How does a protein grip a surface whose greasy side chains lie among charges and exposed backbone? Burying a leucine or proline pays, but stripping water from a polar group costs something unless a partner takes its place. That is the problem posed by the C-terminal portion of our target, an AMP-binding enzyme from Actinomycetes. The structures and binding changes we discuss are a computer's predictions, not observations.

The target sequence is: MIVGRIKDVINRAGEKVSAEEVERQLRTHPAVQDAAVIGVADTVLGERTYAFVVLDQADIRPSAMKEFLRGRGLATYKIPDRLIPVPQLPRTPMGKVDKKALRKLAPAVE

Our starting binder, a nanobody, is: QVQLQESGGGLVQPGGSLRLSCAASGLTSSDRVMGWFRQAPGKEREFVAMIFWVIDMTDYADSVKGRFTISRDNGKNTVYLQMDSLKPEDTAVYYCAARRLSDDSLGPRGGFDSWGQGTQVTVSS

This is the structural model for those sequences.
């Protein structure tokens, strides 16, 4: 039984974005210890892509992370709209990333 | 305007305990992270602990892990710092702080822009 599973495909302005693909690409960055990607409802795009990243002690600007993803060959529409540093990812009791908890944070992101 | 008021500071012996409170007013929906910092005489202000309001996600400085616990009151805009096993090195003015959750942050512990007046904690040997 999968507990706390959130839909892994984001529909951004008609383009399908795999959360897993973006998460894998983010984890290839030397400063990224972990990453979780969610779709957030958006009045213009249908959904926006939010990435929550756990960084290993380094300060890195969102723009530098987006440039890194472009360098990896990730299509422009798959690059997260928002990249938010967090100290860790919330976990369900089963130990999986709690994407429902991350969705609760998303409305407050400016 | 966000206003933060600390209380609960005082004098305590090594190994003792103290609980700080921070009452917040004027918070907006974007002020989702609260934390504690401290400043010892002649030193720079340093991070102690923080809590994400909505989901109770927390972070601690290595020097206080296992001894300090940050928490919040579900019915109030109040954050607490429970300080156990206090050491002389913990002597400092403790400040409550708040920040927005934002994608322009350089890291998870930075960007606090609202601060209280501070409360003195003294651990005397």
């Amino acid at each position: 039984m999968i507990v706390g599973r959130i839909k892994d495909v984001i529909n951004r302005a008609g383009e399908k974005v795999s959360a897993e693909e973006v998460e894998r690409q983010l984890r290839t960055h030397p400063a990224v210890q972990d990453a979780a990607v969610i779709g957030v409802a958006d009045t213009v795009l249908g959904e926006r892509t939010y990435a929550f990243v756990v960084l290993d002690q380094a300060d890195i600007r969102p723009s530098a992370m987006k440039e890194f993803l472009r360098g990896r060959g990730l299509a422009t529409y798959k690059i997260p709209d928002r990249l938010i540093p967090v100290p860790q990812l919330p976990r369900t009791p089963m130990g999986k990333v709690d994407k429902k908890a991350l969705r609760k944070l998303a409305p407050a992101v400016e | 305007q966000v206003q933060l008021q600390e209380s609960g500071g005082g004098l305590v012996q090594p190994g003792g305990s103290l609980r700080l409170s921070c009452a917040a007013s004027g918070l907006t929906s974007s002020d989702r992270v609260m934390g504690w910092f401290r400043q010892a005489p002649g030193k720079e202000r340093e991070f102690v602990a923080m809590i994400f309001w909505v989901i109770d996600m927390t972070d601690y400085a290595d020097s206080v892990k296992g001894r300090f616990t940050i928490s919040r009151d579900n019915g109030k805009n109040t954050v607490y710092l429970q300080m156990d096993s206090l050491k002389p090195e913990d002597t400092a003015v403790y400040y409550c702080a708040a920040r927005r959750l934002s994608d322009d942050s350089l890291g998870p512990r930075g960007g606090f822009d609202s601060w209280g007046q501070g409360t003195q904690v003294t651990v005397s040997s």

Numbering runs sequentially along each chain, with no antibody scheme. Substitutions are always in the binder, whose loops are CDR1, CDR2 and CDR3. Each round modifies the current lead, the best design so far.

## Round 1: R32Y and S102I

R32 in CDR1 rests on target A108, while S102 in CDR3 grazes target I84, P85 and V109. Do R32Y and S102I reduce binding? Yes, the predicted loss is large. The variant finds no reliable placement, so we cannot blame either substitution, and the starting design stays.

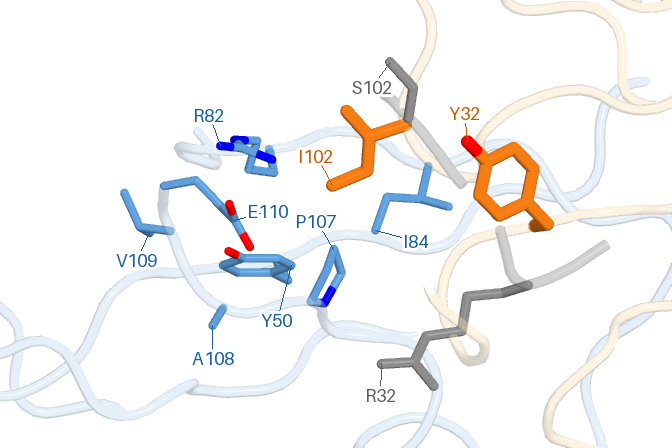
R32Y and S102I near target I84, A108 and V109, with old side chains gray, new ones orange and target residues blue. Each close-up shows one of several predicted models, with close polar atoms joined by dashes; the text counts only contacts that most of the models share.

## Round 2: M57L

M57 in CDR2 lies against target V86 and Q88. Does the binder attach better after M57L? No, it is predicted to attach about as before. Leucine keeps target Q88 and trades V86 for P90, which binder I55 stops touching. This looks like an even exchange, and methionine stays.

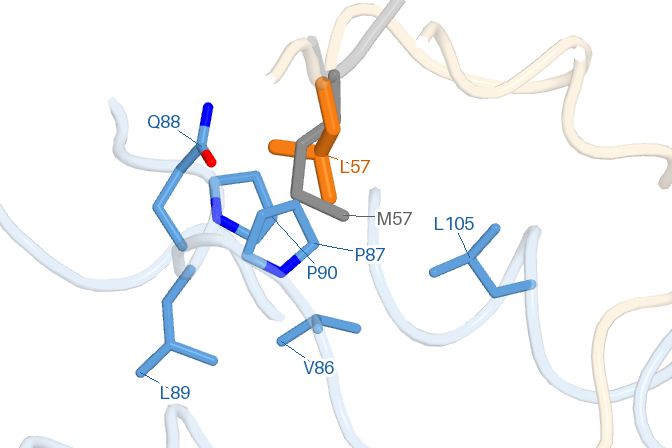
M57L beside target V86, Q88 and P90.

## Round 3: S30D

S30 in CDR1 touches target E110. Would adopting S30D improve our lead? No, it is a major predicted setback, with no trustworthy pose, so serine stays. Repulsion between aspartate and the target's glutamate is a plausible cause.

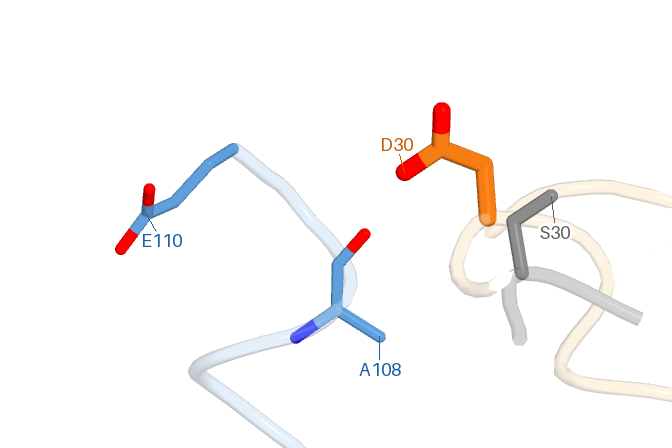
S30D near target A108 and E110.

## Round 4: L101I

L101 in CDR3 contacts target I84, L105 and V109, and makes a backbone hydrogen bond with target E110. What would you expect L101I to do to binding? Strengthen it, the model says, and this becomes the current lead.

Isoleucine keeps the hydrogen bond but now leans on target A108. Binder F52 loses target V86, and binder I55 loses target P90 and A101. These contacts do not explain the gain, though branching near the backbone might steady the loop.

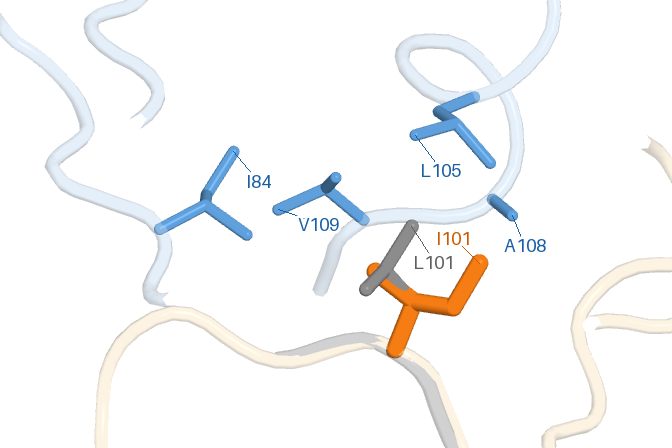
L101I among target I84, L105, A108 and V109.

## Round 5: G107N and P108A

In CDR3, G107 brushes target P85, and P108 covers target P85, V86 and P87. Does binding rise after G107N and P108A? Yes, predicted binding rises, and both carry forward.

Alanine keeps proline's partners, while asparagine lightly touches target Q57, A58, D59 and P85. Next door, binder L106 gains target L55, I60 and P62. The pair may reshape the loop so that this leucine seats more deeply.

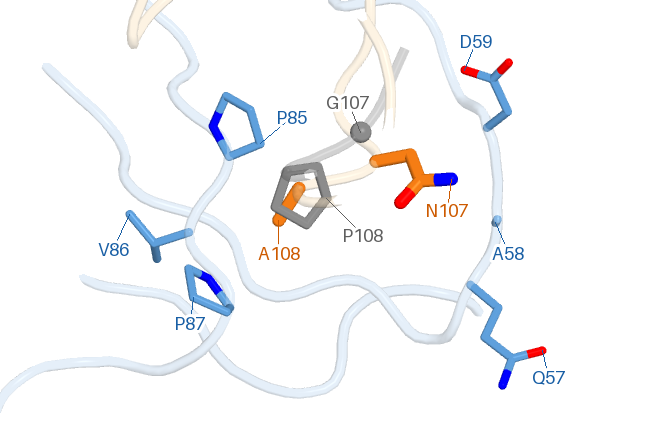
G107N and P108A along target Q57 to D59 and P85 to P87.

## Round 6: F52L and S105I

F52 in CDR2 spans target V86, P87 and L105, and S105 in CDR3 hydrogen-bonds to target D59. Do F52L and S105I reduce binding? Yes, in the prediction they do, and both are dropped.

Leucine misses target V86, and isoleucine only skims target I60, P62 and P85. Binder N107 takes over bonding to target D59, but binder V54 and M57 lose target L105 and V86, respectively. Either the lost ring or the lost hydroxyl could be responsible.

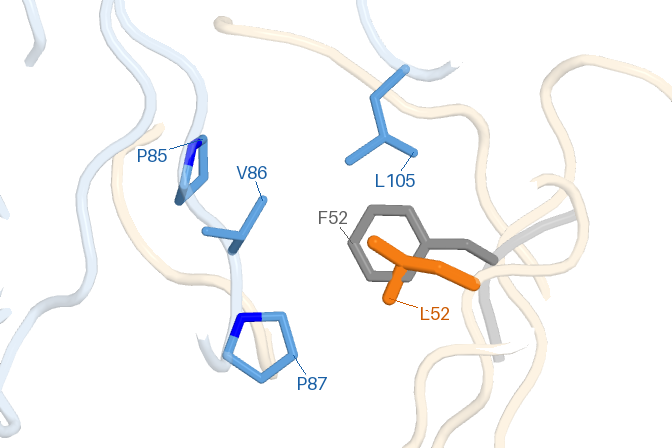
F52L facing target V86, P87 and L105.

## Round 7: S102Y and L106G

Binder S102 now hydrogen-bonds to target R82. Binder L106 sits in a pocket of target V53, L55, I60, R61, P62, M65 and L83, with a backbone hydrogen bond to I60. Does the binder attach better after S102Y and L106G? No, it is predicted to attach far less well, and the lead stands.

No dependable pose emerges. Glycine would leave the greasy pocket empty, though tyrosine's bulk may also hurt.

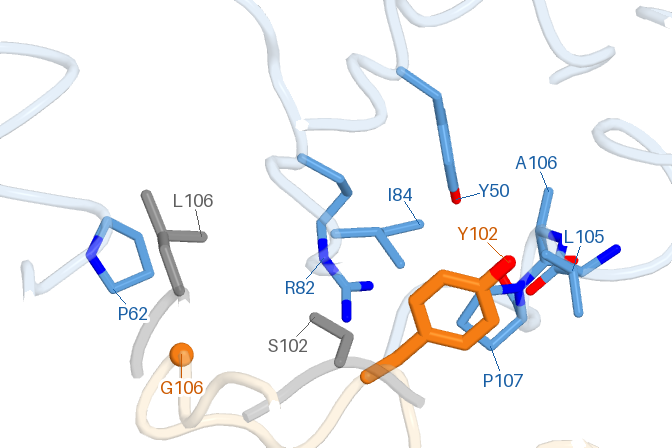
S102Y and L106G laid onto the earlier design's pose, with target P62, R82 and I84.

## Round 8: D31K

D31 in CDR1 rests against target P107. Would adopting D31K improve our lead? Yes, it is a predicted improvement, and lysine carries forward.

It touches target A106 and hydrogen-bonds to the backbone of target K104 and A106. Backbone carbonyls accept hydrogen bonds, which lysine can donate and charged aspartate cannot, a likely reason for the gain.

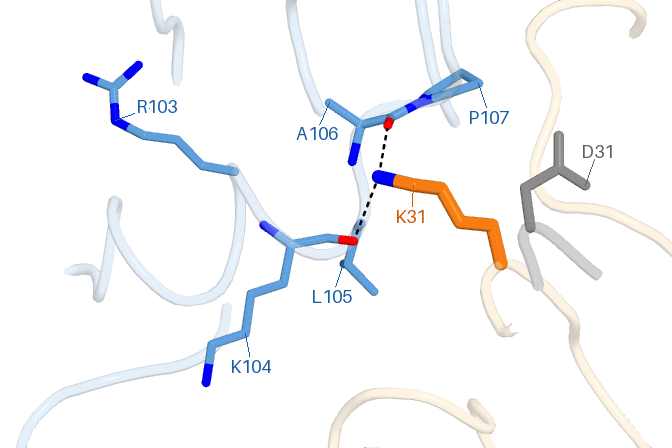
D31K beside target K104, A106 and P107.

## Round 9: D103F and A108Y

D103 in CDR3 forms a salt bridge with target R82, and binder A108 touches target P85 and V86. What should D103F and A108Y do to binding? The model expects them to weaken it, so neither stays.

Phenylalanine gives up the bridge and lies on target P85, while tyrosine covers target P85 through P87. Binder D104 gains a salt bridge to target R61, and binder L106 gains contact with target V53 and a backbone bond to I60. Added contacts evidently do not guarantee a better fit; two large rings may crowd this strand.

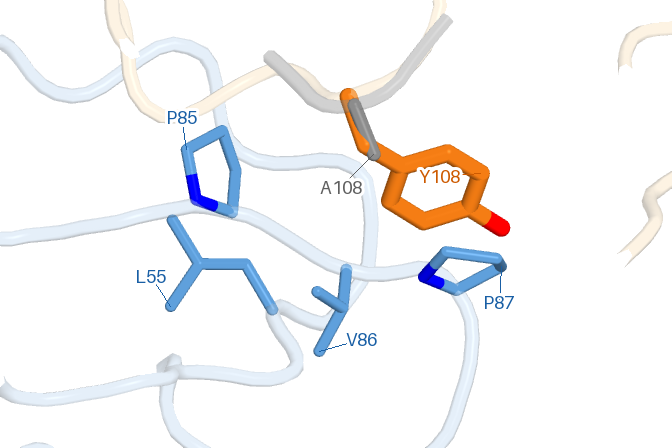
A108Y over target P85, V86 and P87.

## Round 10: S102V

In the current lead, binder S102 only grazes target L83, I84 and P85. Does binding rise after S102V? No, predicted binding falls, and serine stays.

Valine merely brushes target I84 and P85, so the contacts explain little. Since the isoleucine and tyrosine variants also fared badly, albeit alongside other substitutions, the loop may need something small and polar here.

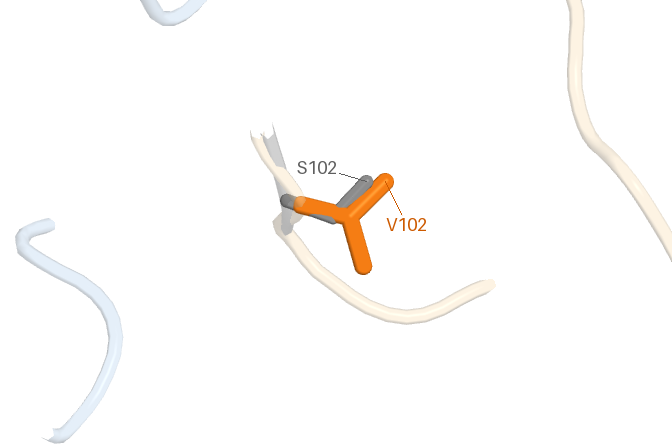
S102V, with no target residue close enough to draw.

## Round 11: V54I and D103F

V54 in CDR2 contacts target K104 and L105, and binder D103 bridges to target R82. Do V54I and D103F reduce binding? No, predicted binding holds, and the lead is unchanged.

Isoleucine keeps valine's partners, and phenylalanine again settles on target P85. Binder K31 gains target A108, binder D104 pairs with target R61, and binder S105 bonds to target D59, while binder I101 loses target L105. The original salt bridge appears replaceable, which casts suspicion on A108Y in round 9.

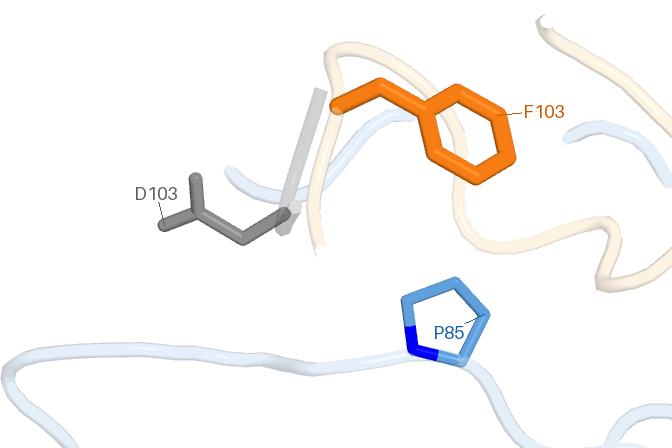
D103F near target P85, with the old binder laid onto the new pose.

## Round 12: M57F

Binder M57 now runs along target V86, P87 and Q88. Does the binder attach better after M57F? No, it is predicted to attach less well, and methionine stays.

The ring reaches target P87, Q88, L89 and P90 but leaves V86. A rigid ring may follow this surface less well than a flexible chain.

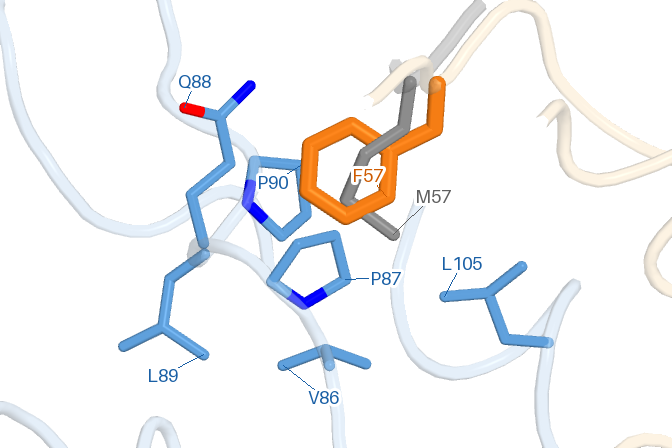
M57F along target V86 to P90.

## Round 13: M57Q

Start again from binder M57 on target V86, P87 and Q88. Would adopting M57Q improve our lead? No, it is a predicted setback, and we discard it.

Glutamine touches target Q88 and hydrogen-bonds to its backbone, but abandons V86 and P87. With leucine tolerated earlier and phenylalanine disfavored, the position seems to suit a nonpolar, nonaromatic chain.

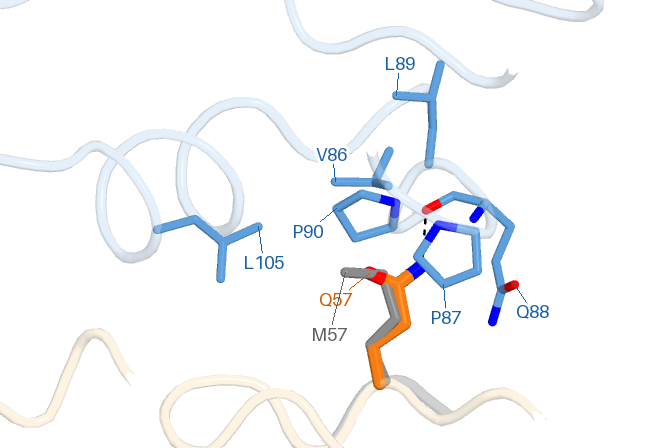
M57Q near target V86, P87 and Q88.

## Round 14: K31D and N107G

Binder K31 bonds to the backbone of target K104 and A106, while binder N107 just brushes target P85. What would you expect K31D and N107G to do to binding? Weaken it severely, the model says, so the lead stands.

Aspartate loses those bonds and only grazes target A108; glycine still brushes target P85. Binder L106 slips from target L55, I60 and P62 toward D59, and binder A108 gains target P87. Those leucine contacts arrived in round 5, so asparagine probably helps position the leucine, although this round also removes a useful lysine.

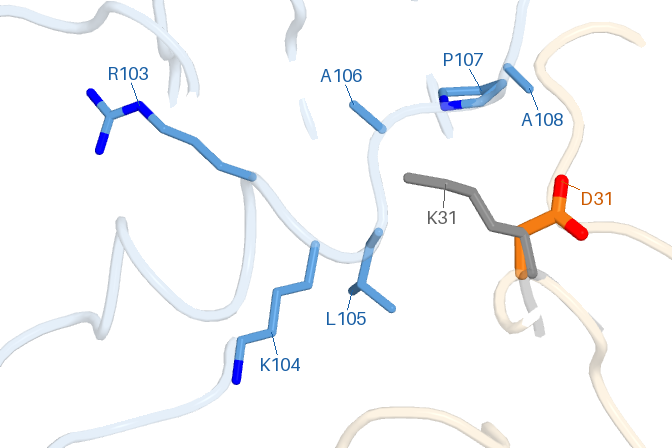
K31D near target K104, A106 and A108.

## Round 15: I101V

In the current lead, binder I101 touches target L105. Does binding rise after I101V? No, predicted binding stays flat, and we keep isoleucine.

Valine retains target L105 and adds P107. Both residues branch near the backbone, unlike leucine, so shape may matter more than length.

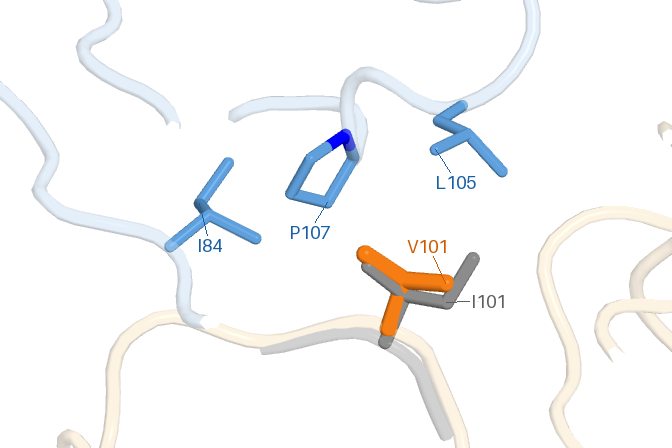
I101V near target I84, L105 and P107.

## Round 16: D104E

D104 in CDR3 makes only glancing contact with target P62. Does D104E reduce binding? No, predicted binding holds, and aspartate stays. Glutamate carries the same charge and makes the same faint contact, so the target presumably has little to distinguish.

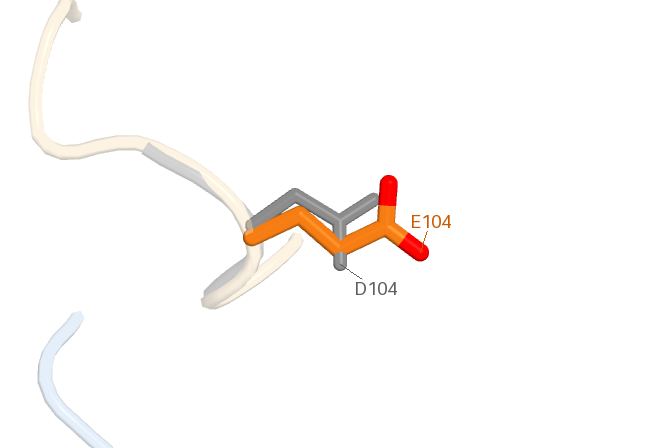
D104E, with no target residue near enough to be shown.

## Round 17: D103T and G110L

Binder D103 pairs with target R82, while G110 in CDR3 has no consistent partner. Does the binder attach better after D103T and G110L? Yes, it is predicted to attach better, and both join the lead.

Threonine surrenders the salt bridge and skims target P62 and P85, while leucine rests on target D59. Binder M57 shifts from target Q88 to P90, binder I101 shifts from target L105 to V109, and binder R100 bonds to the backbone of target E110. The new leucine contact or a resettled loop could explain the gain; we cannot separate the two substitutions.

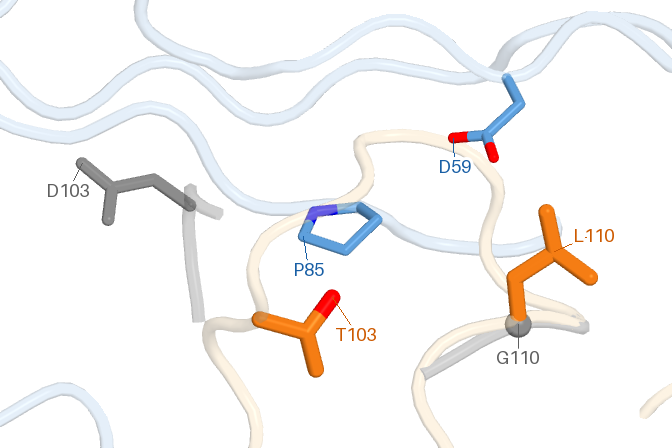
D103T and G110L near target P85 and D59, with the old binder laid onto the new pose.

## Round 18: M57F and L106T

Binder M57 touches target V86, P87 and P90, and binder L106 fills its pocket. Would adopting M57F and L106T improve our lead? No, the predicted setback is large, and both are dropped.

Phenylalanine contacts target V86, P90 and L102. Threonine keeps target V53, L55, P62 and the backbone bond to I60, even adding a hydrogen bond there, but loses R61, M65 and L83. An underfilled pocket probably compounds the penalty M57F showed alone.

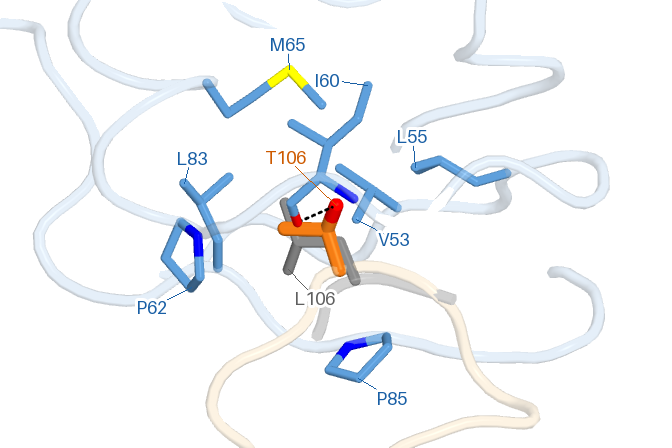
L106T among target V53, L55, I60, P62, M65 and L83.

## Round 19: R32Y and L106W

Binder R32 now has no steady partner, while binder L106 reaches into the pocket as far as target M65 and L83. What should R32Y and L106W do to binding? The model expects a large loss, so the lead stands.

Tyrosine finds no steady partner either. Tryptophan lies along target D59 through P62, losing the deeper contacts and the backbone bond. Contacts shift elsewhere too, with binder K31 regaining its backbone bonds and binder R100 losing its own. Tryptophan seems too large to enter, though R32Y, also present in round 1, may share the blame.

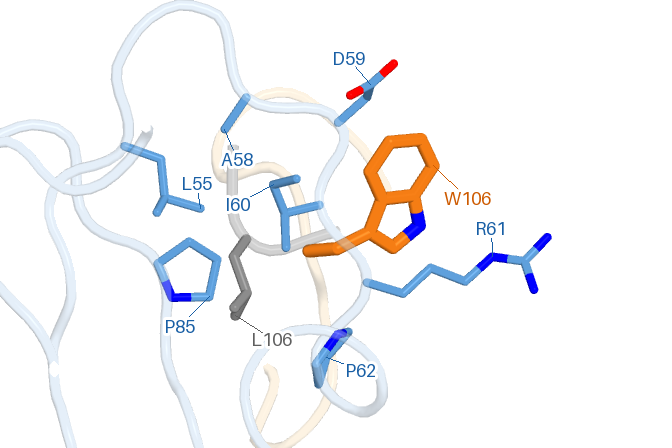
L106W beside target D59, I60, R61 and P62.

## What the target asks of a binder

The best design comes from round 17 and carries D31K, L101I, D103T, G107N, P108A and G110L. It is predicted to bind far better than the start, with a confidently modelled interface.

Its sequence is: QVQLQESGGGLVQPGGSLRLSCAASGLTSSKRVMGWFRQAPGKEREFVAMIFWVIDMTDYADSVKGRFTISRDNGKNTVYLQMDSLKPEDTAVYYCAARRISTDSLNARLGFDSWGQGTQVTVSS

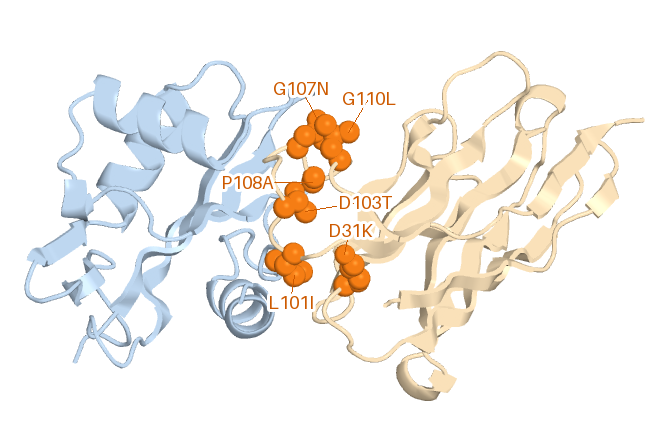
The final complex, target pale blue and binder pale orange, with side chains that differ from the start as orange spheres.

The predictions favor leucine at binder 106, filling the pocket lined by target V53, L55, I60, M65 and L83, although every replacement came with a second substitution. Around it they favor binder S105 and L110 at target D59, binder N107 bonding to the backbone of target Q57 and A58, and a small binder residue at 108 over target P85 to P87.

In CDR2, the favored arrangement has M50, F52 and M57 covering the target's V86 to P90 stretch, T58 bonding through its backbone to target Q88, and V54 and I55 against the target helix at K104 and L105. Binder 101 suits isoleucine or valine. Binder 31 prefers lysine to aspartate, although its contacts do not persist in the final model.

The predictions argue against acids at binder 30 and 31, a ring or polar amide at 57, larger hydrophobic residues at 102, and shrinking or enlarging 106. They allow giving up the salt bridge to target R82, and favor well-fitted nonpolar side chains supported by hydrogen bonds to the target's backbone.